Substitutions in a minibinder against AP complex subunit sigma

The binder covered a largely helical surface near the C-terminal end of the AP complex sigma subunit from Decapoda, where a hydrophobic strip ran alongside a cluster of glutamates. All structures and outcomes here were computed rather than measured, so they are plausible but untested predictions.

Target sequence: MMHYLLIAKEGSVQFSHYFTHTTPAQRPATEARVIARCSAAHKEACHFLEDGTHTLVFRWFGPCMFVVAADLAENELMVYEFLSLYVSALHKYFGKFSEKHILLNLERLHMVLEEMVVGGELLEPSIRNALSPIQMLDAITSR

Starting binder, 85 residues: SMKERFVEVLDTLEKEGLKYSKSTLIVILNAIKEKYKDNPEIKEQVEKVKKKVREYYPDQGGLPLATPEEVREEFRKLREAVKAN

Structure prediction before any mutation:
Amino acid sequence: MMHYLLIAKEGSVQFSHYFTHTTPAQRPATEARVIARCSAAHKEACHFLEDGTHTLVFRWFGPCMFVVAADLAENELMVYEFLSLYVSALHKYFGKFSEKHILLNLERLHMVLEEMVVGGELLEPSIRNALSPIQMLDAITSR
Amino acid sequence: SMKERFVEVLDTLEKEGLKYSKSTLIVILNAIKEKYKDNPEIKEQVEKVKKKVREYYPDQGGLPLATPEEVREEFRKLREAVKAN
């Protein structure tokens, strides 16, 4: 199962989403350690790291690093492709997704993940189906 | 119109809403409540829908305390209240 997803820019966490319950007080230290470890890896040579009881799977999309922590037994290639799927969903939703959307749209970033991932498992791989209720919310909140 | 748009949304939620996450359903329902903040009948019915959604999606390890049909009925009541106002 997947435990959390982080988005970082220039070594700073911009977004975090926890698929499983964790103690909030430990989150800043965990996030800082994970980002430091993944950022120290050679960008083109390494996309997987062991971190205690988790595997860290990370990919760069433009200036941002996306990281998922998953169980050591989890399919790392599935997690690797999930990051691409999530970014593709964000591109479809925002039109031209960029790092500038992250801090202004935290709720929407969370909502896409909540529709795609249930209990740390990717259960809704259809971008169209994942975005449907979010687009519905936008229709309600527009003027 | 906004009313026609909300009726379409509620029709979709009655038919397909239980495919969505609990958190997304609650966010949508709160958005409807905000748009109808001056309407006590609609606000009350939104809270009834939210209660049934939470009963259908129990916290970890629990059995649902509501059936799909009970949730759909509360969505239908909300749709009718919106149509009437």
């Amino acid at each position: 199962m997947m435990h959390y997803l982080l988005i970082a820019k220039e070594g700073s966490v911009q977004f975090s989403h926890y698929f499983t319950h964790t103690t909030p007080a430990q989150r800043p230290a965990t996030e800082a350690r994970v980002i430091a470890r993944c950022s120290a890896a050679h960008k083109e040579a390494c996309h997987f790291l062991e971190d205690g009881t988790h595997t860290l799977v990370f990919r760069w999309f433009g200036p941002c690093m996306f990281v998922v922590a998953a169980d050591l037994a989890e399919n790392e290639l599935m997690v690797y492709e999930f990051l691409s799927l999530y970014v593709s969903a964000l591109h479809k939703y925002f039109g031209k997704f960029s790092e500038k959307h992250i801090l202004l749209n935290l709720e929407r970033l969370h909502m896409v993940l909540e529709e795609m991932v249930v209990g740390g498992e990717l259960l809704e791989p259809s971008i169209r189906n994942a975005l449907s209720p979010i687009q519905m919310l936008d229709a309600i909140t527009s003027r | 119109s906004m009313k026609e748009r909300f009726v379409e949304v509620l029709d979709t939620l009655e038919k397909e809403g239980l495919k969505y996450s609990k958190s997304t359903l609650i966010v949508i329902l709160n958005a409807i409540k905000e748009k109808y903040k001056d309407n006590p009948e609609i606000k009350e019915q939104v809270e009834k829908v939210k209660k049934k959604v939470r009963e259908y999606y129990p916290d970890q390890g629990g059995l649902p305390l509501a059936t799909p049909e009970e949730v759909r009925e509360e969505f239908r009541k909300l749709r009718e209240a919106v149509k009437a106002n």

The binder's first helix lay over target Met136, Ala139 and Ile140, while its second ran from target Met111 and Glu115 past Pro133 and Leu137 to Ile140. In the connecting loop, binder Tyr20 and Ser21 hydrogen-bonded to target Ser132 and Glu115, respectively. Each candidate carried substitutions in the current lead, the best binder up to that point.

1. F6V shortened a first-helix phenylalanine that rested on target Ile140. Predicted binding was improved, and this candidate became the current lead. Val6 kept the contact, and binder Met2 and Ala31 now reached Ile140 too, although Thr24 left target Met111. The smaller side chain probably let both helices settle around the isoleucine.

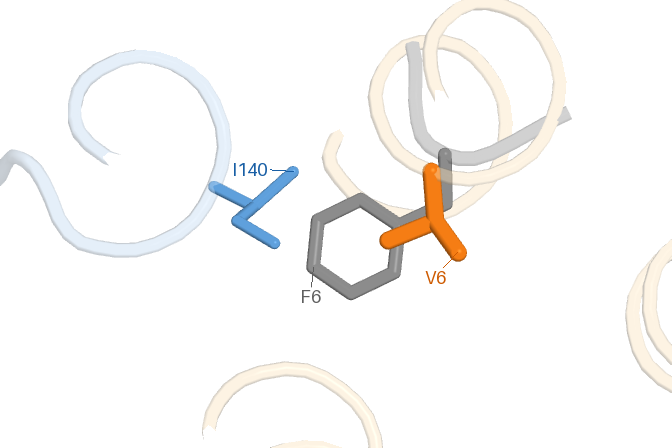
F6V beside target Ile140, with the old side chain in gray, the new one in orange and the target in blue. Each close-up shows one of several predicted models, with close polar atoms joined by dashes; the text counts only contacts that most of the models share.

2. V6M/T24R changed that valine on target Ile140 and a second-helix threonine that touched target Pro133 and hydrogen-bonded to Glu115. Predicted affinity was much lower. Arg24 formed salt bridges with target Glu114 and Glu115, but binder Ser21 lost its hydrogen bonds to Glu115, and Met6 only grazed Ile140. The arginine may have displaced the loop, though the methionine could also have contributed.

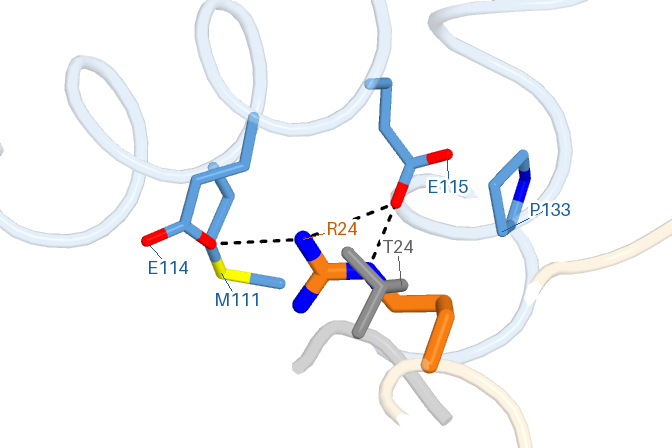
T24R with target Met111, Glu114, Glu115 and Pro133.

3. S23R/K35E altered opposite ends of the second helix, where Ser23 brushed target Glu114 and Lys35 scarcely reached target Ile140 and Thr141. Predicted binding was essentially unchanged, and the current lead stayed. Arg23 paired with target Glu107 and Glu35 hydrogen-bonded to target Ser142, while binder Tyr20 lost its bond to Ser132. Polar contacts at the rim compete with water, which may explain the lack of gain.

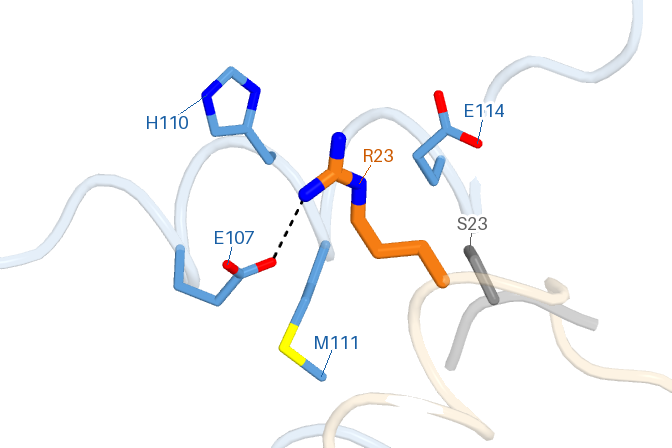
S23R with target Glu107, His110, Met111 and Glu114.

4. I28F replaced a second-helix isoleucine seated on target Pro133 and Leu137. This sharply reduced predicted binding. The ring kept both contacts and added target Met136, but the hydrogen bonds from binder Arg5 to Ala139 and from Tyr20 to Ser132 disappeared. Extra bulk at the centre probably shifted the surrounding interface out of place.

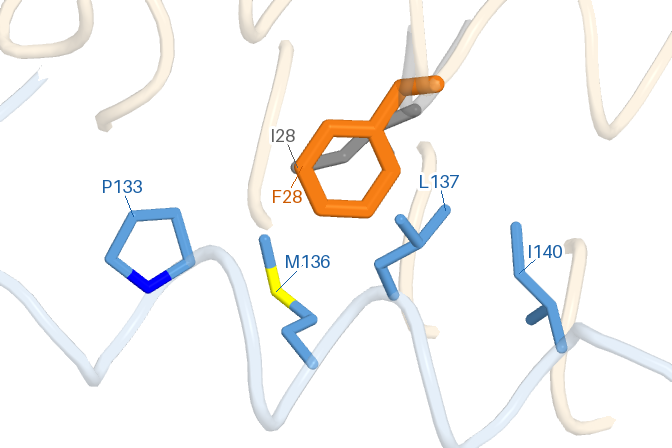
I28F among target Pro133, Met136, Leu137 and Ile140.

5. R5W/S23D exchanged a first-helix arginine, hydrogen-bonded to the backbone of target Ala139, and the serine near target Glu114. The candidate had lower predicted affinity. Trp5 lay on Ala139 and Ile140 without that bond, and binder Val6 and Ala31 came off Ile140. Asp23 put a negative charge beside Glu114, so crowding, repulsion or both could have been responsible.

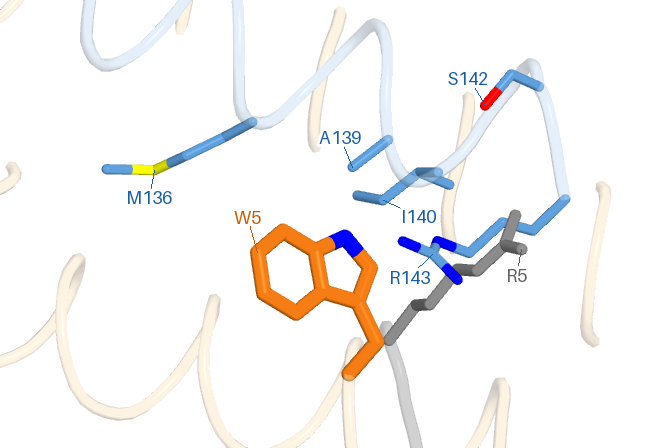
R5W with target Met136, Ala139, Ile140, Ser142 and Arg143.

6. S23R alone replaced the serine at the edge of target Glu114. Predicted affinity stayed about level, and the substitution was not kept. Arg23 again formed a salt bridge with target Glu107 and lay along His110, Met111 and Glu114. These gains may have been offset as binder Tyr20 lost its bond to Ser132 and Ile28 left Pro133.

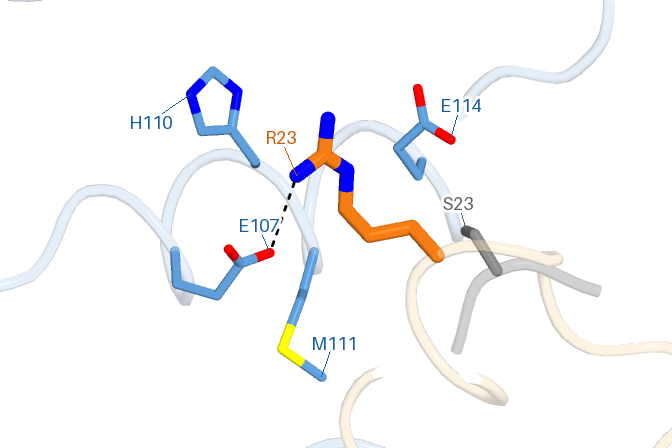
S23R beside target Glu107, His110, Met111 and Glu114.

7. V9I/S23R combined the same substitution near target Glu114 with enlargement of a first-helix valine on target Met136. With predicted binding effectively unchanged, the current lead stood. Ile9 touched both Met136 and Ile140, and Arg23 now paired with Glu114. Binder Val6 lost Ile140, however, suggesting that packing had merely been redistributed.

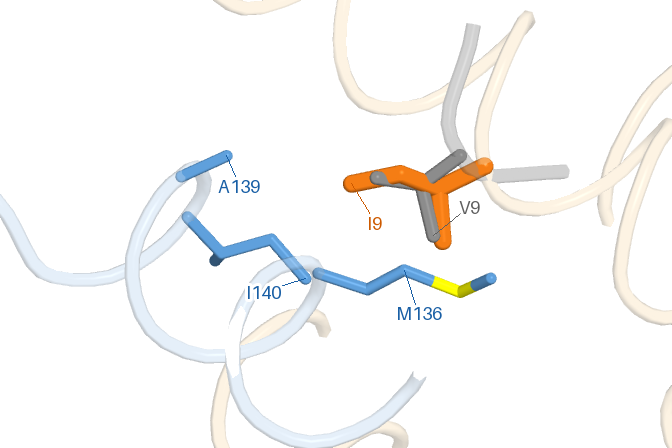
V9I with target Met136, Ala139 and Ile140.

8. A31L/K35H changed a second-helix alanine against target Ile140 and the lysine that skimmed Ile140 and Thr141. Predicted binding was reduced. Leu31 reached target Leu137, Ile140 and Thr141, and His35 hydrogen-bonded to the Ile140 backbone, while binder Thr24 shifted its packing from Glu115 to Met111. The contacts did not clearly explain the loss, though leucine may have been too large here.

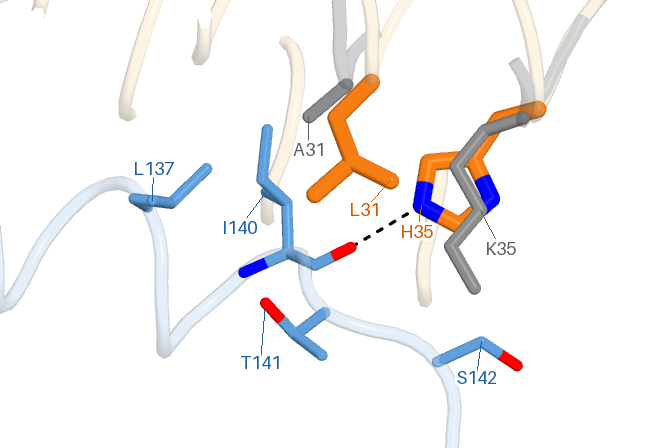
A31L/K35H with target Leu137, Ile140, Thr141 and Ser142.

9. R5K/T24S replaced the arginine bonded to the backbone of target Ala139 and the threonine on target Glu115 and Pro133. Predicted affinity was higher, and both substitutions joined F6V in the current lead. Lys5 hardly reached Ala139, whereas Ser24 kept the Glu115 hydrogen bond and the Pro133 contact. Binder Tyr20 gained packing against Glu115 and Ser132, Ile28 traded Leu137 for Met136, and Val6 and Ala31 eased off Ile140. Removing the threonine methyl may have let the loop seat more closely, but neither substitution was tested alone.

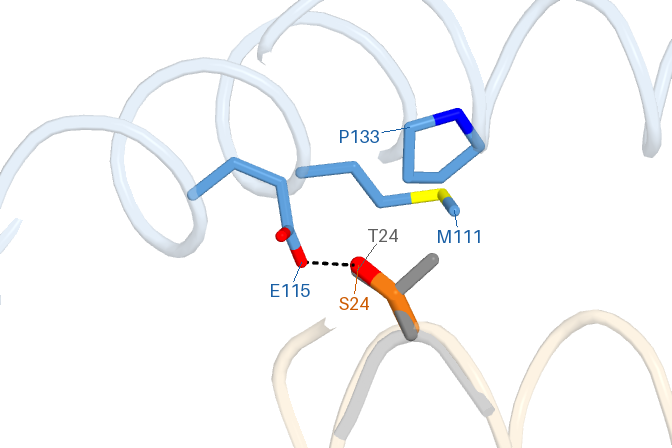
T24S with target Met111, Glu115 and Pro133.

10. S21K/S24K put lysines in place of the serines that hydrogen-bonded to target Glu115. Predicted binding was greatly reduced. Lys24 made a salt bridge with Glu115, but Lys21 bonded to the backbone of target Glu114 instead, and binder Tyr20 and Val27 lost their respective contacts with Glu115 and Met111. Complementary charge apparently could not replace the close fit of short hydroxyl side chains.

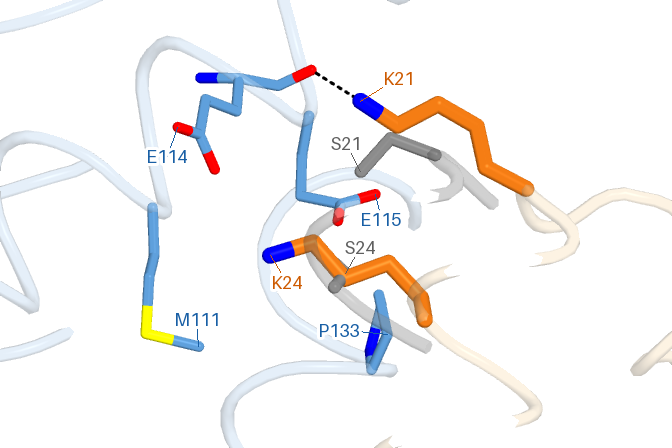
S21K/S24K with target Met111, Glu114, Glu115 and Pro133.

11. Y20E/I32K changed the loop tyrosine, which spanned target Glu115, Ser132, Pro133 and Met136, and a second-helix isoleucine on target Ile140. Predicted affinity was far lower. The binder could not be placed reliably, so its new contacts were unknown. Putting charges at two positions that covered hydrophobic surface was the likely cause.

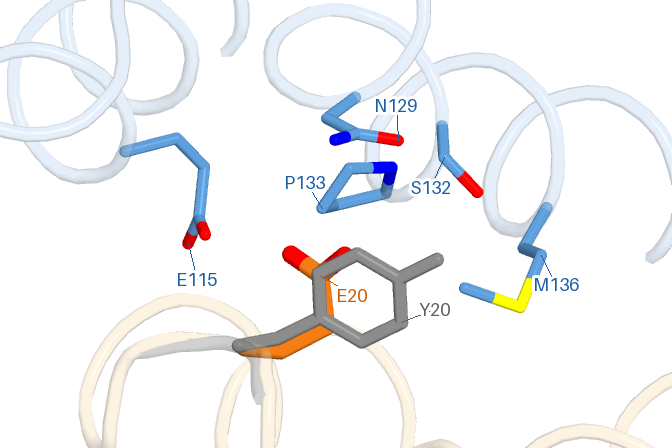
Y20E overlaid on the current lead's pose, with target Glu115, Asn129, Ser132, Pro133 and Met136.

12. K35V shortened the lysine, which in the current lead lay against target Ile140. This left predicted binding about the same and was not carried forward. Val35 made only glancing contact, while binder Val6 and Ala31 returned to Ile140, perhaps compensating.

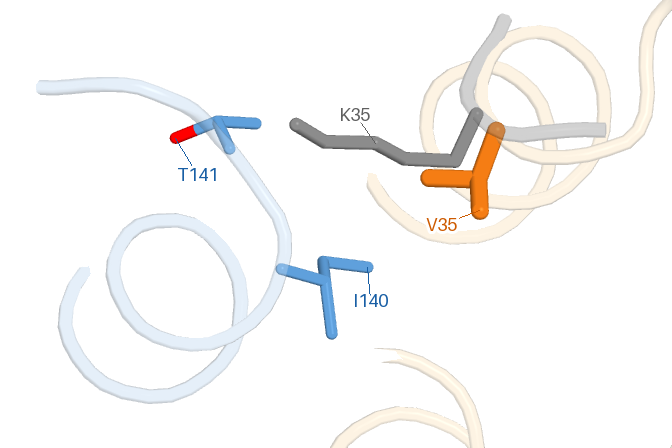
K35V near target Ile140 and Thr141.

13. K35E reversed the charge of the same lysine on target Ile140. Predicted binding was practically unchanged, and the lysine stayed. Glu35 hydrogen-bonded to target Ser142, and binder Val6 and Ala31 again met Ile140. Tolerance of either charge, or none, suggested that this position contributed little.

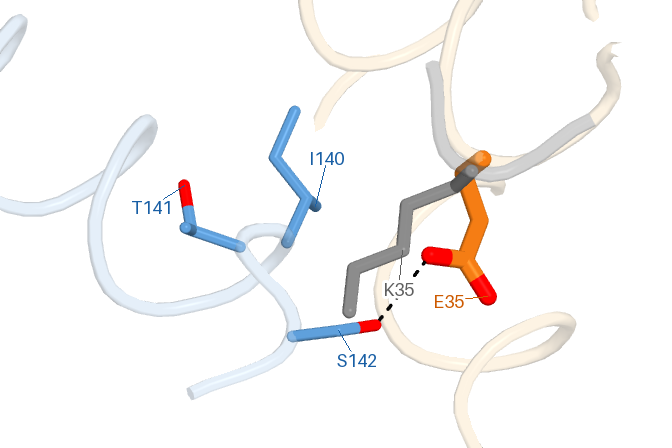
K35E near target Ile140, Thr141 and Ser142.

14. T12W placed a large ring where a first-helix threonine touched target Met136. There was no appreciable change in predicted affinity, so the current lead remained. Trp12 spread across target Ser132, Pro133 and Met136, but binder Val9 and Leu13 lost Met136, and Tyr20 lost its bond to Ser132. The ring seemed to take over surface that its neighbours had already covered.

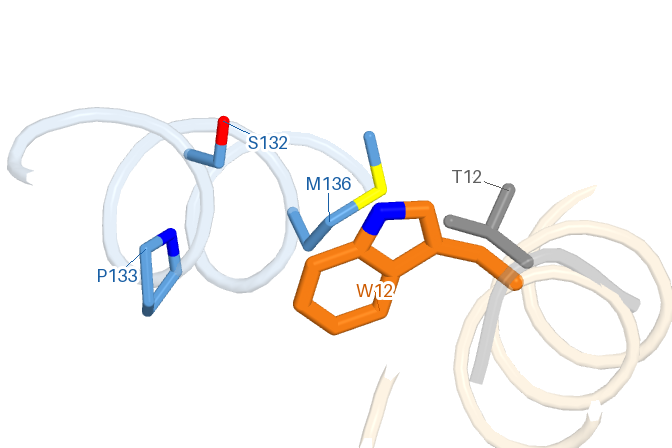
T12W with target Ser132, Pro133 and Met136.

15. Y20R/A31G replaced the tyrosine over target Glu115, Ser132, Pro133 and Met136, and an alanine now only lightly touching target Leu137, Ile140 and Thr141. Predicted affinity came out lower. Arg20 formed salt bridges with target Glu115 and Glu124 and bonded to the Asn129 backbone, but gave up Ser132 and Met136. Gly31 scarcely met Ile140. Lost aromatic packing, a helix loosened by glycine, or both may have outweighed the new polar contacts.

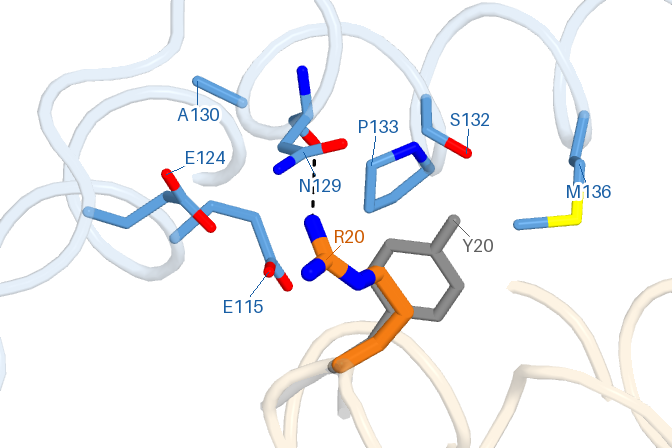
Y20R with target residues including Glu115, Glu124, Asn129, Ser132, Pro133 and Met136.

16. G61K added a side chain to a loop glycine that had no persistent contact with the target. Predicted binding was essentially unchanged, and the glycine was retained. Lys61 found no lasting partner either, presumably because it lay outside the interface.

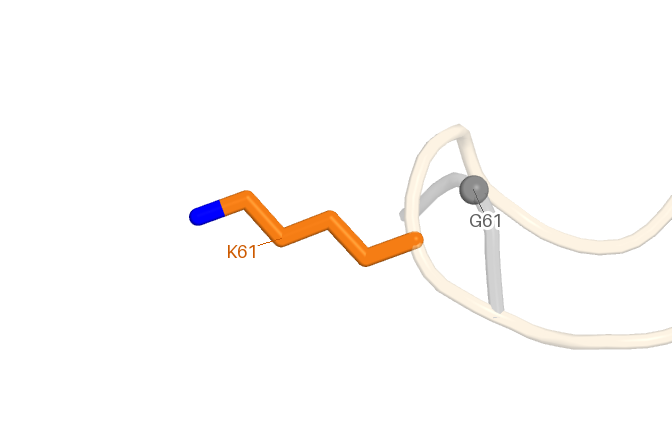
G61K, with no target residue near enough to be drawn.

17. V9K/S24K replaced the valine on target Met136 and Ile140 and the serine at target Glu115 and Pro133. The pair strongly reduced predicted binding. No dependable arrangement of the complex emerged. A charge on the hydrophobic strip and a long side chain at binder position 24 were both plausible causes.

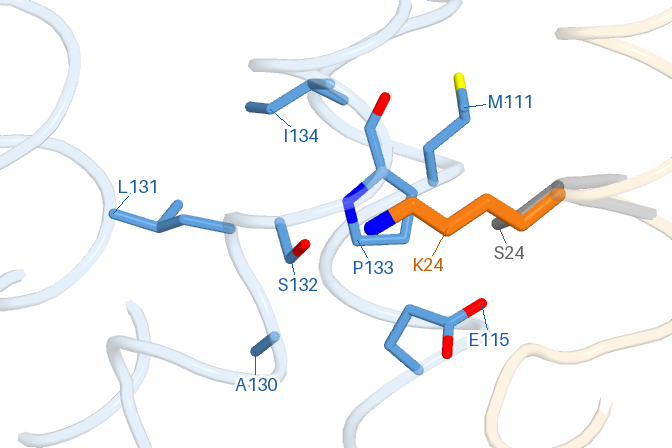
S24K overlaid on the current lead's pose, with target residues including Met111, Glu115, Ser132 and Pro133.

The best design overall was candidate 9, carrying R5K/F6V/T24S, and its predicted affinity was much higher than that of the starting binder. Its interface was modelled with confidence.

Final binder: SMKEKVVEVLDTLEKEGLKYSKSSLIVILNAIKEKYKDNPEIKEQVEKVKKKVREYYPDQGGLPLATPEEVREEFRKLREAVKAN

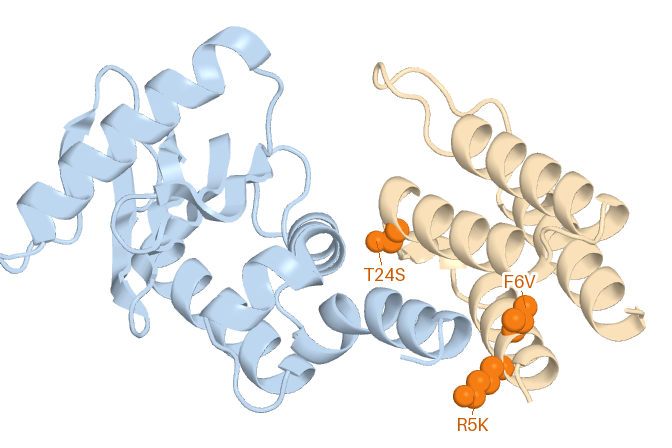
The final complex, with the target in pale blue, the binder in pale orange and the R5K/F6V/T24S side chains as orange spheres.

Against this target, the predictions favored covering the strip formed by Met111, Pro133, Met136, Leu137 and Ile140 with moderately sized nonpolar side chains, here binder Met2, Val9, Leu13, Val27, Ile28 and Ile32. Branched aliphatic residues did better than phenylalanine at binder positions 6 and 28. At the polar edge, the preferred arrangement had binder Tyr20 lying over target Pro133 and Met136 and bonding to Ser132, with the short hydroxyls of binder Ser21 and Ser24 holding target Glu115.

The predictions argued against long basic side chains at binder positions 21 and 24, charges at 9, 20 and 32, tryptophan at 5, aspartate at 23, and leucine or glycine in place of Ala31, although all of that evidence came from paired substitutions. Positions 12, 35 and 61 tolerated change, as did 23 with arginine, but brought no gain. Added salt bridges never came with improved predicted binding, which seemed to depend more on a close, uncrowded fit and on preserving the hydrogen bonds to target Glu115.